# Shaping a nanobody against a DUF4286 protein

A β-strand beside a pair of helices poses a mixed chemical problem. The strand's backbone needs precisely placed hydrogen-bond partners, while the helices present greasy side chains interspersed with charges. Our target, a DUF4286 domain-containing protein from Bacteroidota, offers such a site.

Target sequence: MLLYNVTFGVDKQIEQEWLLWMRENYIPAMMNTGTFISYKMYKVLTHEEEASVSYSVQCFAPSIEHVLQYLNEFAPKLVEAHRIRFKDQHVAFNTLLEEV

Starting nanobody: QVQLQESGGGLVQAGGSLRLSCAASGRSVSDFIMGWYRQAPGKEREFVATILFNGTTYYADSVKGRFTISRDNAKNTVYLQMNSLKPEDTAVYYCAALDFVTRYSSTTPRPNKFYWGQGTQVTVSS

The two are predicted to dock like this:
């Protein structure tokens, strides 16, 4: 089981709009790729800046092959759609993790 | 940018061995998650093997125990040692480099990106 994690830093002003769009557009599109079996989404409580918030989106994949397929075939469109929708209002930090 | 050049393909008898090489230029192979993929005629490209930044390797089930991916940072080259070859291994083999971007922003977009070689033919006769 692998974990593909994206931590989004999002301007506080757009937090509720961003959460709605993530729930209704980004997350469904990501899950519909068939490369992840489940996801979890968490608000980061130790975020240090007052003008922004952070969210961890944890995507669980059965194998490295599924993650690599997602990154090659599907991620470019989803990342671009997110960027177009929320220009200059977010940053992201990607990590790939294996359960130990 | 990185440019990838595969070599070492050819015709081999079943049960034989081949070693594929993927020479990289422009950037170091150590900057990428390197991998091998293959495509047989009329089929989709499929995963074969990958080597992560820390040297951890993964293989498709169909090649486990027969194929070995390795990396030589000094030569900027990734290898695929293929042993006990079967007719089913006949395909064009592609080297791939995934530029796995840990951090980005909307003002400096550099999403994860795959770079591909042109491929090398491996033909295994029965």
């Amino acid at each position: 089981m692998l974990l593909y994690n994206v931590t989004f830093g999002v301007d506080k002003q757009i937090e509720q709009e961003w959460l709605l769009w993530m729930r209704e557009n980004y997350i469904p599109a990501m899950m519909n790729t068939g490369t992840f079996i489940s996801y979890k989404m968490y608000k980061v409580l130790t975020h240090e800046e007052e003008a922004s918030v952070s969210y961890s989106v944890q995507c669980f994949a059965p194998s490295i092959e599924h993650v690599l397929q997602y990154l090659n075939e599907f991620a470019p469109k989803l990342v671009e759609a997110h960027r177009i929708r929320f220009k200059d209002q977010h940053v992201a930090f990607n990590t790939l993790l294996e359960e130990v | 940018q990185v440019q990838l050049q595969e070599s070492g393909g050819g015709l081999v008898q079943a049960g034989g061995s081949l070693r594929l090489s993927c020479a990289a230029s422009g950037r170091s192979v150590s900057d990428f998650i390197m991998g091998w993929y293959r495509q047989a005629p009329g089929k989709e490209r499929e995963f074969v093997a990958t080597i992560l930044f820390n040297g951890t390797t993964y293989y498709a089930d169909s090649v486990k125990g027969r194929f070995t991916i390795s990396r030589d940072n000094a030569k900027n080259t990734v290898y695929l040692q293929m042993n006990s070859l079967k007719p089913e291994d006949t395909a064009v083999y592609y080297c791939a480099a995934l530029d796995f971007v840990t951090r980005y922003s909307s003002t400096t977009p550099r999403p994860n990106k795959f770079y591909w070689g042109q491929g090398t033919q491996v033909t295994v006769s029965s």

None of these binders has been made or tested, so structures and outcomes alike are computed. Numbering runs sequentially along each chain, without an antibody scheme.

Initially, the nanobody's CDR3 loop pairs with target strand residues His90 to Asn94, while its framework and CDR2 meet target Ile64 and Leu68. Each design mutates the template, meaning the best sequence so far.

## 1. Leu98Gln and Ser106Thr

With Leu98Gln and Ser106Thr in CDR3, the binder is expected to bind less tightly. Gln98 presses closer to target Leu68 and Leu71, putting a polar amide against hydrocarbon. Thr106 still hydrogen-bonds to target Asp88 but loses the backbone pairing with His90. Either change could be costly, and the template stays.

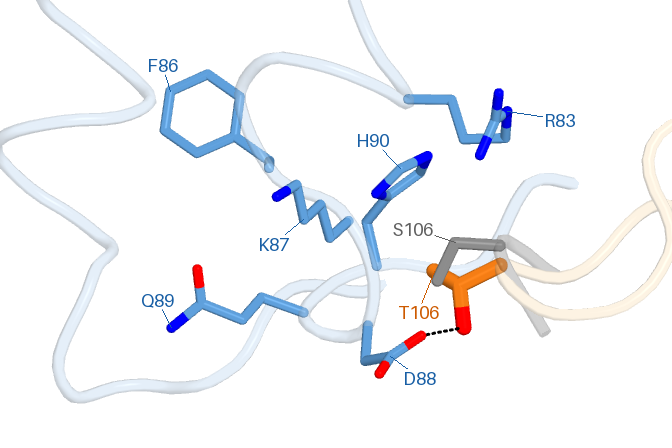
Ser106Thr, with the old side chain gray, the new one orange and target residues, including Asp88 and His90, blue. In every panel, a dashed line is a polar contact in that particular model; the text counts only contacts that most of the models share.

## 2. Thr50Asp, Phe100Arg and Phe114His

Scoring Thr50Asp in CDR2 with Phe100Arg and Phe114His in CDR3 suggests far poorer binding. The original residues together cover target Ile64, Leu68, Leu71 and Leu96. No reliable structure emerges for the mutant complex, but charged and polar groups plausibly suit this oily surface badly.

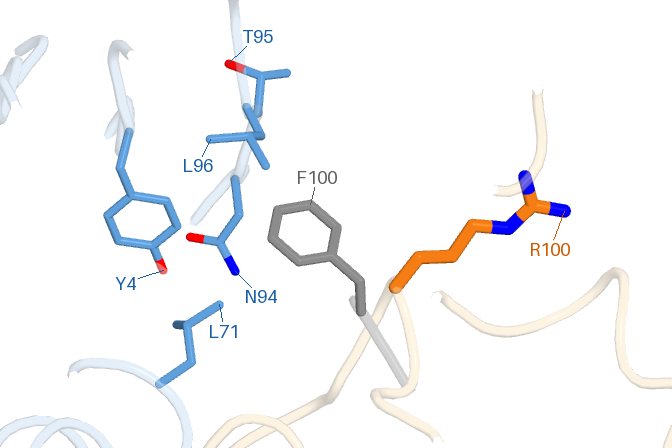
Phe100Arg laid onto the template's pose, near target Tyr4, Leu71 and Leu96.

## 3. Phe100Ile and Tyr104Met

The sequence containing Phe100Ile and Tyr104Met is predicted to bind much more loosely. Binder Phe100 spans target Tyr4, Leu71, Asn94, Thr95 and Leu96, whereas isoleucine reaches only Leu71. Met104 still touches target Ala92 but loses their backbone pairing and the contact with Val79. Hydrophobicity alone apparently cannot replace these rings.

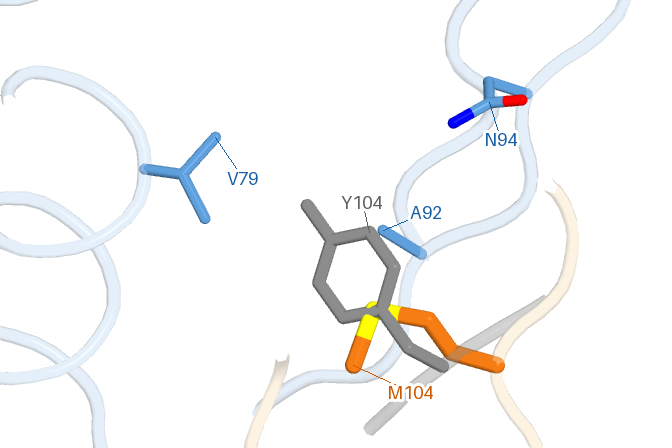
Tyr104Met beside target Val79, Ala92 and Asn94.

## 4. Phe100Tyr, Tyr104Arg and Phe114Leu

Putting Phe100Tyr, Tyr104Arg and Phe114Leu in the binder is expected to lower affinity. Arg104 preserves the tyrosine's contacts. Tyr100, however, lets go of target Asn94 through Leu96, and the smaller Leu114 loses target Leu68 and Leu71, making those mutations the likelier culprits.

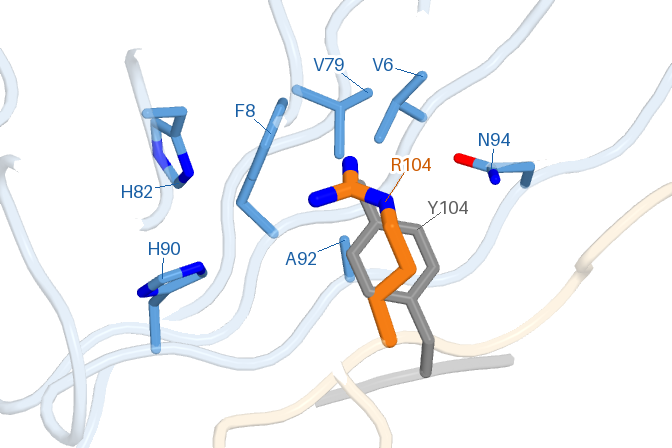
Tyr104Arg among target residues including Val79, His90 and Ala92.

## 5. Val101Ile, Arg103Gln and Phe114Gln

The modelled complex bearing Val101Ile, Arg103Gln and Phe114Gln is likely looser than the template's. Ile101 retains the backbone hydrogen bond to target Asn94, but Gln103 only grazes target Phe93. Gln114 keeps target Asn72 while giving up Leu68 and Leu71, so less hydrophobic surface is probably buried.

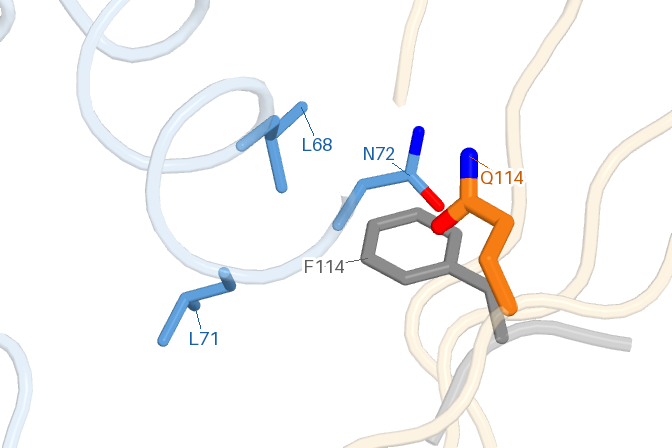
Phe114Gln facing target Leu68, Leu71 and Asn72.

## 6. Phe100Ile and Ser105Leu

It seems from the prediction that the Phe100Ile, Ser105Leu variant binds less strongly. The broad footprint of binder Phe100 shrinks to a glancing touch on target Leu71. Leu105, although greasier than serine, makes less contact with target Val91 and offers no evident compensation.

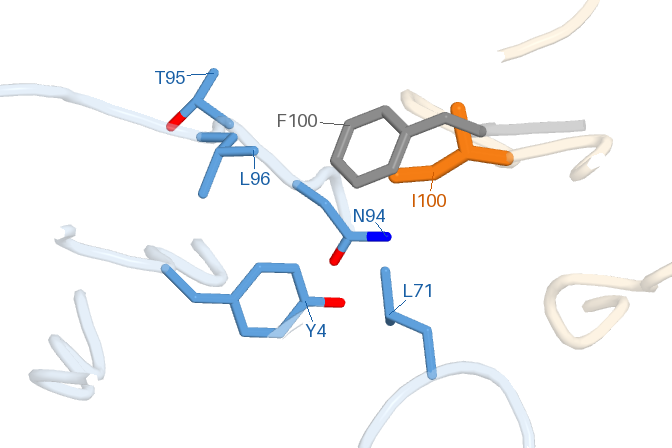
Phe100Ile near target Tyr4, Leu71 and Asn94 through Leu96.

## 7. Leu98Ile and Ser106Lys

With Leu98Ile and Ser106Lys, the binder is expected to bind about as tightly, and the template is unchanged. Ile98 sheds contacts that were already faint. Lys106 rests against target Asp88 without serine's hydrogen bonds to Asp88 and His90. Opposite charges might offset that loss, though no salt bridge appears.

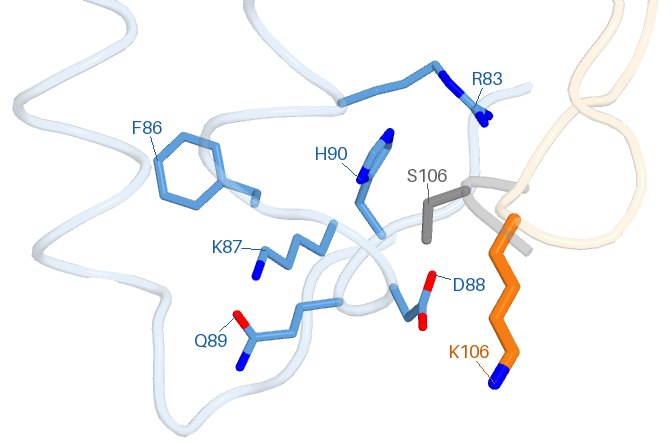
Ser106Lys beside target Lys87, Asp88 and His90.

## 8. Phe100Leu and Ser105Gln

Scoring Phe100Leu with Ser105Gln suggests poorer binding. Leu100 holds on to target Leu71 alone, and Gln105 merely brushes target Val91. Like isoleucine, leucine seems to lack the reach and flat face that let phenylalanine bridge helix and strand.

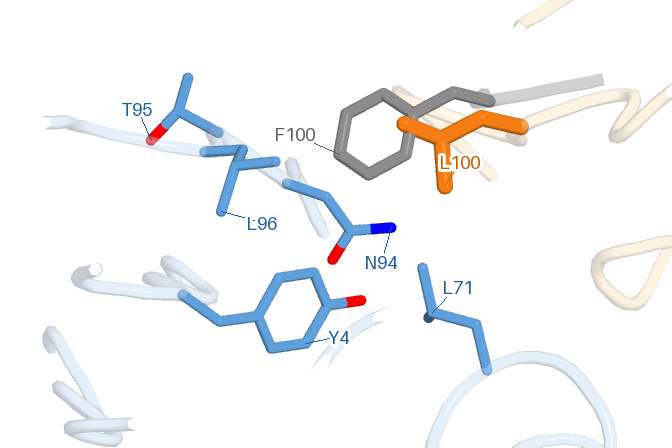
Phe100Leu with target Tyr4, Leu71 and Leu96.

## 9. Arg103Ile, Thr107Asp and Pro111Tyr

The sequence containing Arg103Ile, Thr107Asp and Pro111Tyr is predicted to bind more tightly, and becomes the template. Ile103 inherits the contact with target Phe93, and Tyr111 the one with target Val79, both reasonable nonpolar pairings. Yet Asp107 brings a negative charge near target Asp88, and binder Tyr104 and Ser105 lose some packing. The contacts do not readily explain the gain.

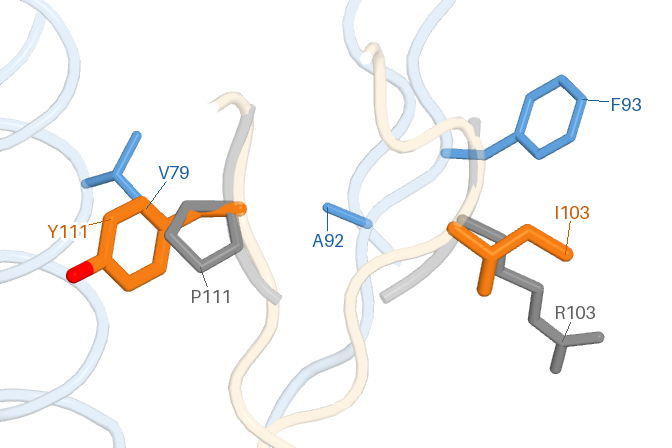
Pro111Tyr and Arg103Ile with target Val79, Ala92 and Phe93.

## 10. Thr50Tyr and Tyr58Trp

Thr50Tyr and Tyr58Trp in the binder's CDR2 are expected to lower affinity sharply. Trp58 reaches target Leu2 but forfeits the hydrogen bond to Glu98. Tyr50 loses target Ile64, and framework Phe47 loses target Leu68. The larger rings may crowd a region that already fits closely.

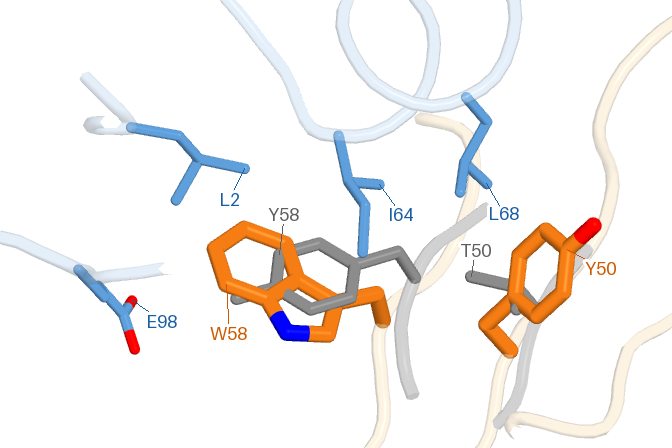
Tyr58Trp and Thr50Tyr near target Leu2, Ile64, Leu68 and Glu98.

## 11. Val101Gly, Ile103Leu and Pro109Val

The modelled complex bearing Val101Gly, Ile103Leu and Pro109Val is likely about as tight as before, so the template stays. Gly101 keeps the hydrogen bond to target Asn94, which needs only the binder's backbone. Leu103 shifts from target Phe93 to Val6 and Ala92, pairing with the latter's backbone. That may balance Val109 losing target Arg83.

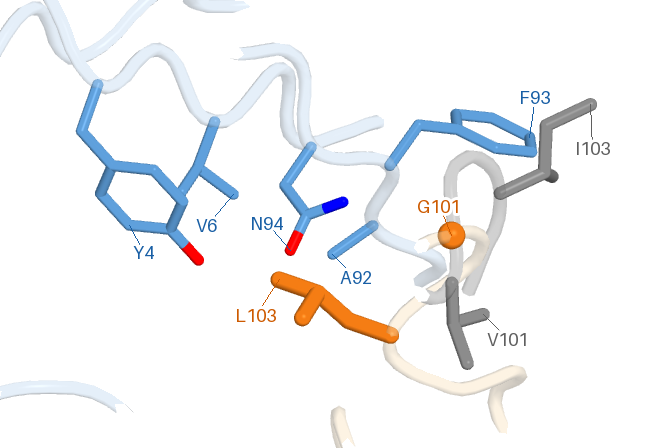
Ile103Leu and Val101Gly near target Val6, Ala92 and Asn94, with the old binder laid onto the new pose.

## 12. Thr102Trp and Phe114Leu

In the prediction, the Thr102Trp, Phe114Leu variant seems to bind less strongly. For all its bulk, Trp102 simply retains threonine's contacts with target Phe93 and Asn94. Leu114 again loses target Leu68 and Leu71, the more obvious cost.

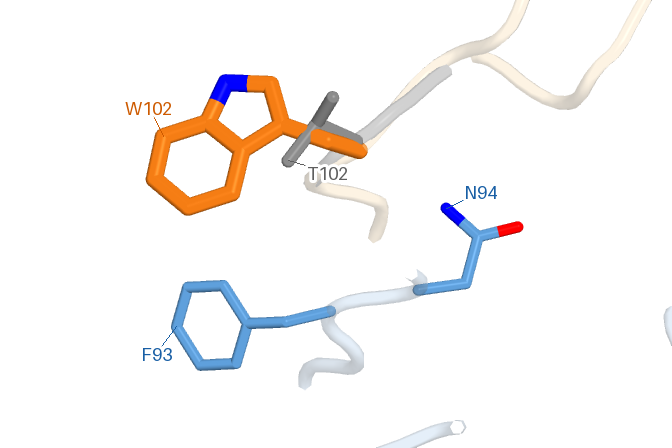
Thr102Trp alongside target Phe93 and Asn94.

## 13. Leu52Phe, Thr102Gly and Ile103Arg

With Leu52Phe, Thr102Gly and Ile103Arg, the binder is expected to bind more tightly, and all three enter the template. In CDR2, Leu52 hardly reaches target Ile64, whereas Phe52 lies against both Ile64 and Leu96. Gly102 trades contact with target Phe93 for further backbone hydrogen bonding to Asn94, while the restored Arg103 covers target Val91 and Phe93. Better hydrophobic burial and closer strand pairing may both contribute.

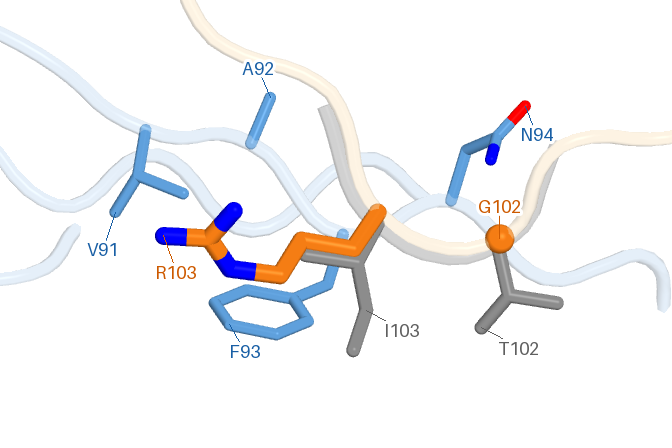
Thr102Gly and Ile103Arg along target Val91 through Asn94.

## 14. Gly102Ser and Tyr111Pro

Scoring Gly102Ser with Tyr111Pro suggests better binding, making this the template. Ser102 preserves the backbone bonds to target Asn94. Tyr111, which by now hydrogen-bonds to target Tyr4 and touches Ala75, Pro76 and Val79, gives way to a proline touching only Val79. Contacts alone do not explain the improvement, but both mutations restrict the backbone and might make the loop easier to order.

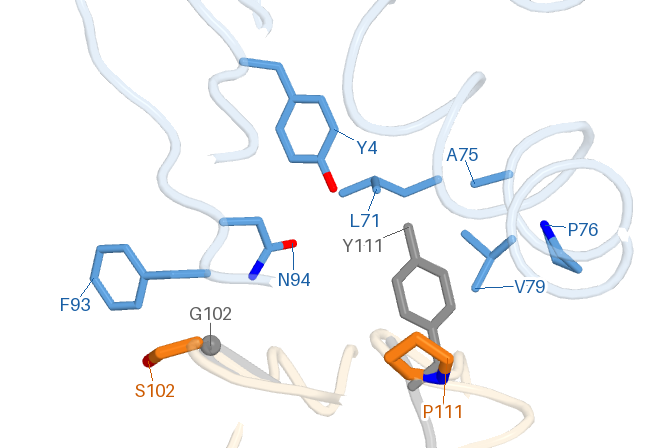
Gly102Ser and Tyr111Pro with target Tyr4, Val79 and Asn94.

## 15. Tyr104Phe, Pro109Arg and Arg110Gly

The sequence containing Tyr104Phe, Pro109Arg and Arg110Gly is predicted to bind far more loosely. Phe104 maintains the contacts with target Ala92 and Asn94. Arg109 forms a salt bridge with target Glu80 but sits near positively charged Arg83, proline's former partner. Gly110 skims target Val79, where arginine had no lasting contact. Repulsion, a floppier loop or the missing hydroxyl could each matter.

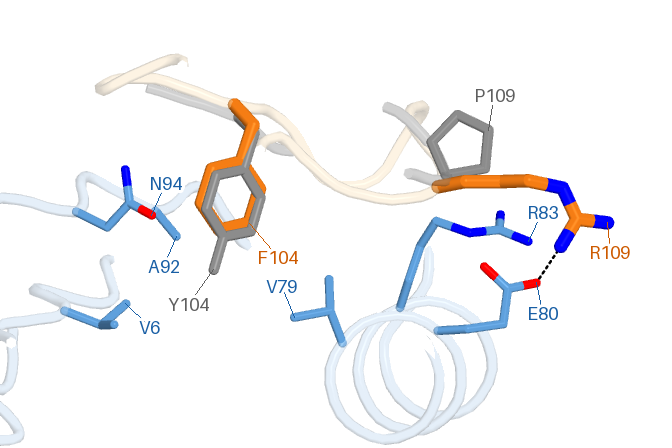
Tyr104Phe and Pro109Arg near target Glu80, Arg83 and Ala92.

## 16. Tyr58Arg and Phe114His

Tyr58Arg and Phe114His in the binder are expected to lower affinity greatly. Arg58 swaps a hydrogen bond with target Glu98 for a salt bridge and abandons Ile64. His114 still meets target Leu71 and Asn72, but with a more polar ring. The new charge pair apparently cannot make up for poorer hydrophobic cover.

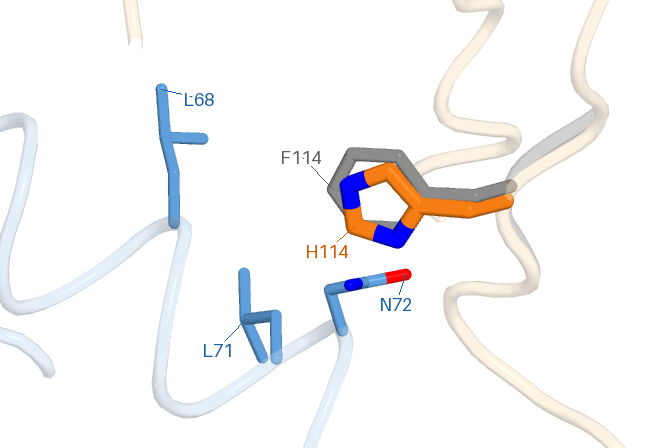
Phe114His beside target Leu68, Leu71 and Asn72.

## 17. Leu98Tyr, Phe100Gln and Pro109Glu

The modelled complex bearing Leu98Tyr, Phe100Gln and Pro109Glu is likely much looser than the template's. Tyr98 firms up contact with target Leu71, but Gln100 replaces ring packing against target Asn94 and Thr95 with a hydrogen bond to Asn94. Glu109 loses target Arg83 despite their opposite charges. Other CDR3 contacts also slip, suggesting a poorly seated loop.

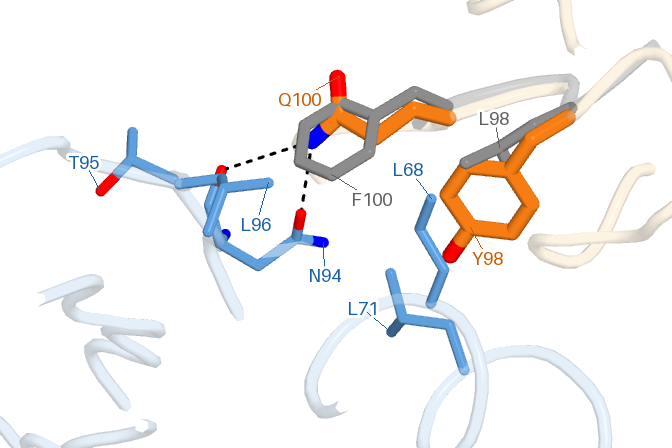
Phe100Gln and Leu98Tyr with target Leu71, Asn94 and Thr95.

## 18. Phe100Arg and Phe114Trp

It seems from the prediction that the Phe100Arg, Phe114Trp variant binds far less strongly. The template's rings meet target Asn94 and Thr95, and Leu71 and Asn72, respectively. The mutant's placement is too uncertain to read contacts from. Design 2 shares both Arg100 and this uncertainty, which casts suspicion on the charge without isolating it.

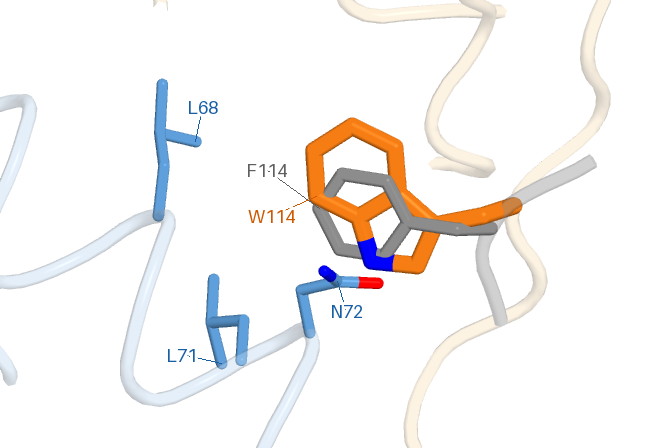
Phe114Trp with target Leu68, Leu71 and Asn72.

## 19. Phe100Val, Val101Thr and Arg103Met

With Phe100Val, Val101Thr and Arg103Met, the binder is expected to bind much less tightly. Thr101 keeps its backbone bond to target Asn94, but the short Val100 scarcely reaches that residue and loses Thr95. Met103 retains target Phe93 without Val91, and binder Asn112 loses its hydrogen bond to Asn94. Thinner contact along the strand probably accounts for the drop.

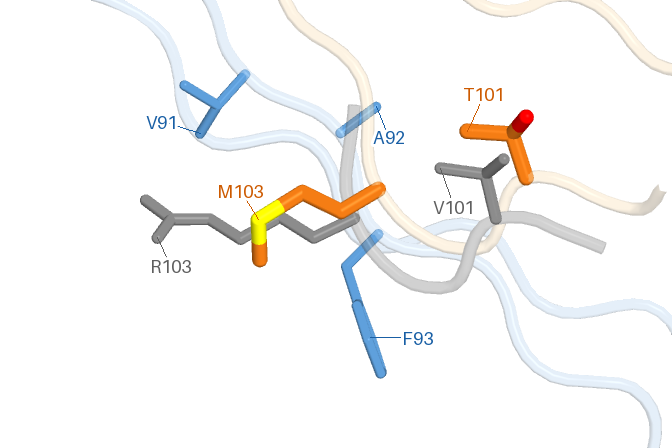
Arg103Met and Val101Thr with target Val91, Ala92 and Phe93.

## The resulting nanobody

Design 14 is the best overall, predicted to bind far better than the start and with a confidently modelled interface. Since binder positions 103 and 111 revert, its net mutations are Leu52Phe, Thr102Ser and Thr107Asp.

Final sequence: QVQLQESGGGLVQAGGSLRLSCAASGRSVSDFIMGWYRQAPGKEREFVATIFFNGTTYYADSVKGRFTISRDNAKNTVYLQMNSLKPEDTAVYYCAALDFVSRYSSDTPRPNKFYWGQGTQVTVSS

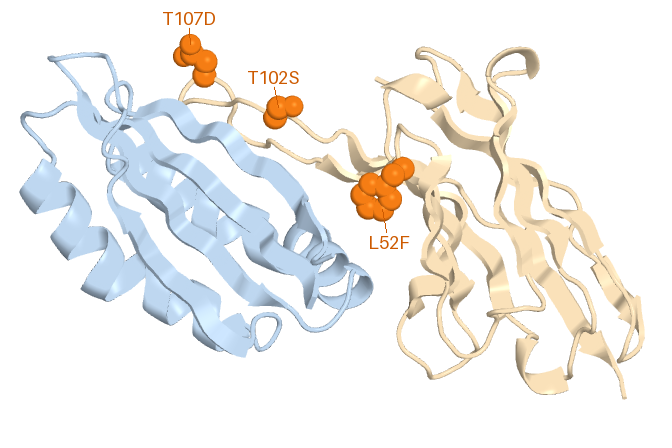
The whole final complex, with the target pale blue, the binder pale orange and side chains that differ from the start as orange spheres.

## What this target wants

The predictions favor aromatic side chains around a backbone-paired CDR3, although mutations always come in groups and individual roles remain inferences. Binder Phe47, Phe52 and Tyr58 surround target Ile64, with Tyr58 also hydrogen-bonding to Glu98 and compact Thr50 touching target Leu68. Phenylalanine is preferred at binder positions 100 and 114, where every design with a replacement fares worse.

Binder residues 101, 102 and 104 hold target Asn94 and Ala92 through their backbones. The favored loop has a small residue at 102, arginine across target Val91 and Phe93 at 103, tyrosine at 104, and prolines at 109 and 111. Positions 101 and 106 appear more forgiving.

The predictions argue against shrinking or charging binder position 100, making 114 polar, and enlarging 50 and 58 together. They also discourage trading nonpolar packing for salt bridges.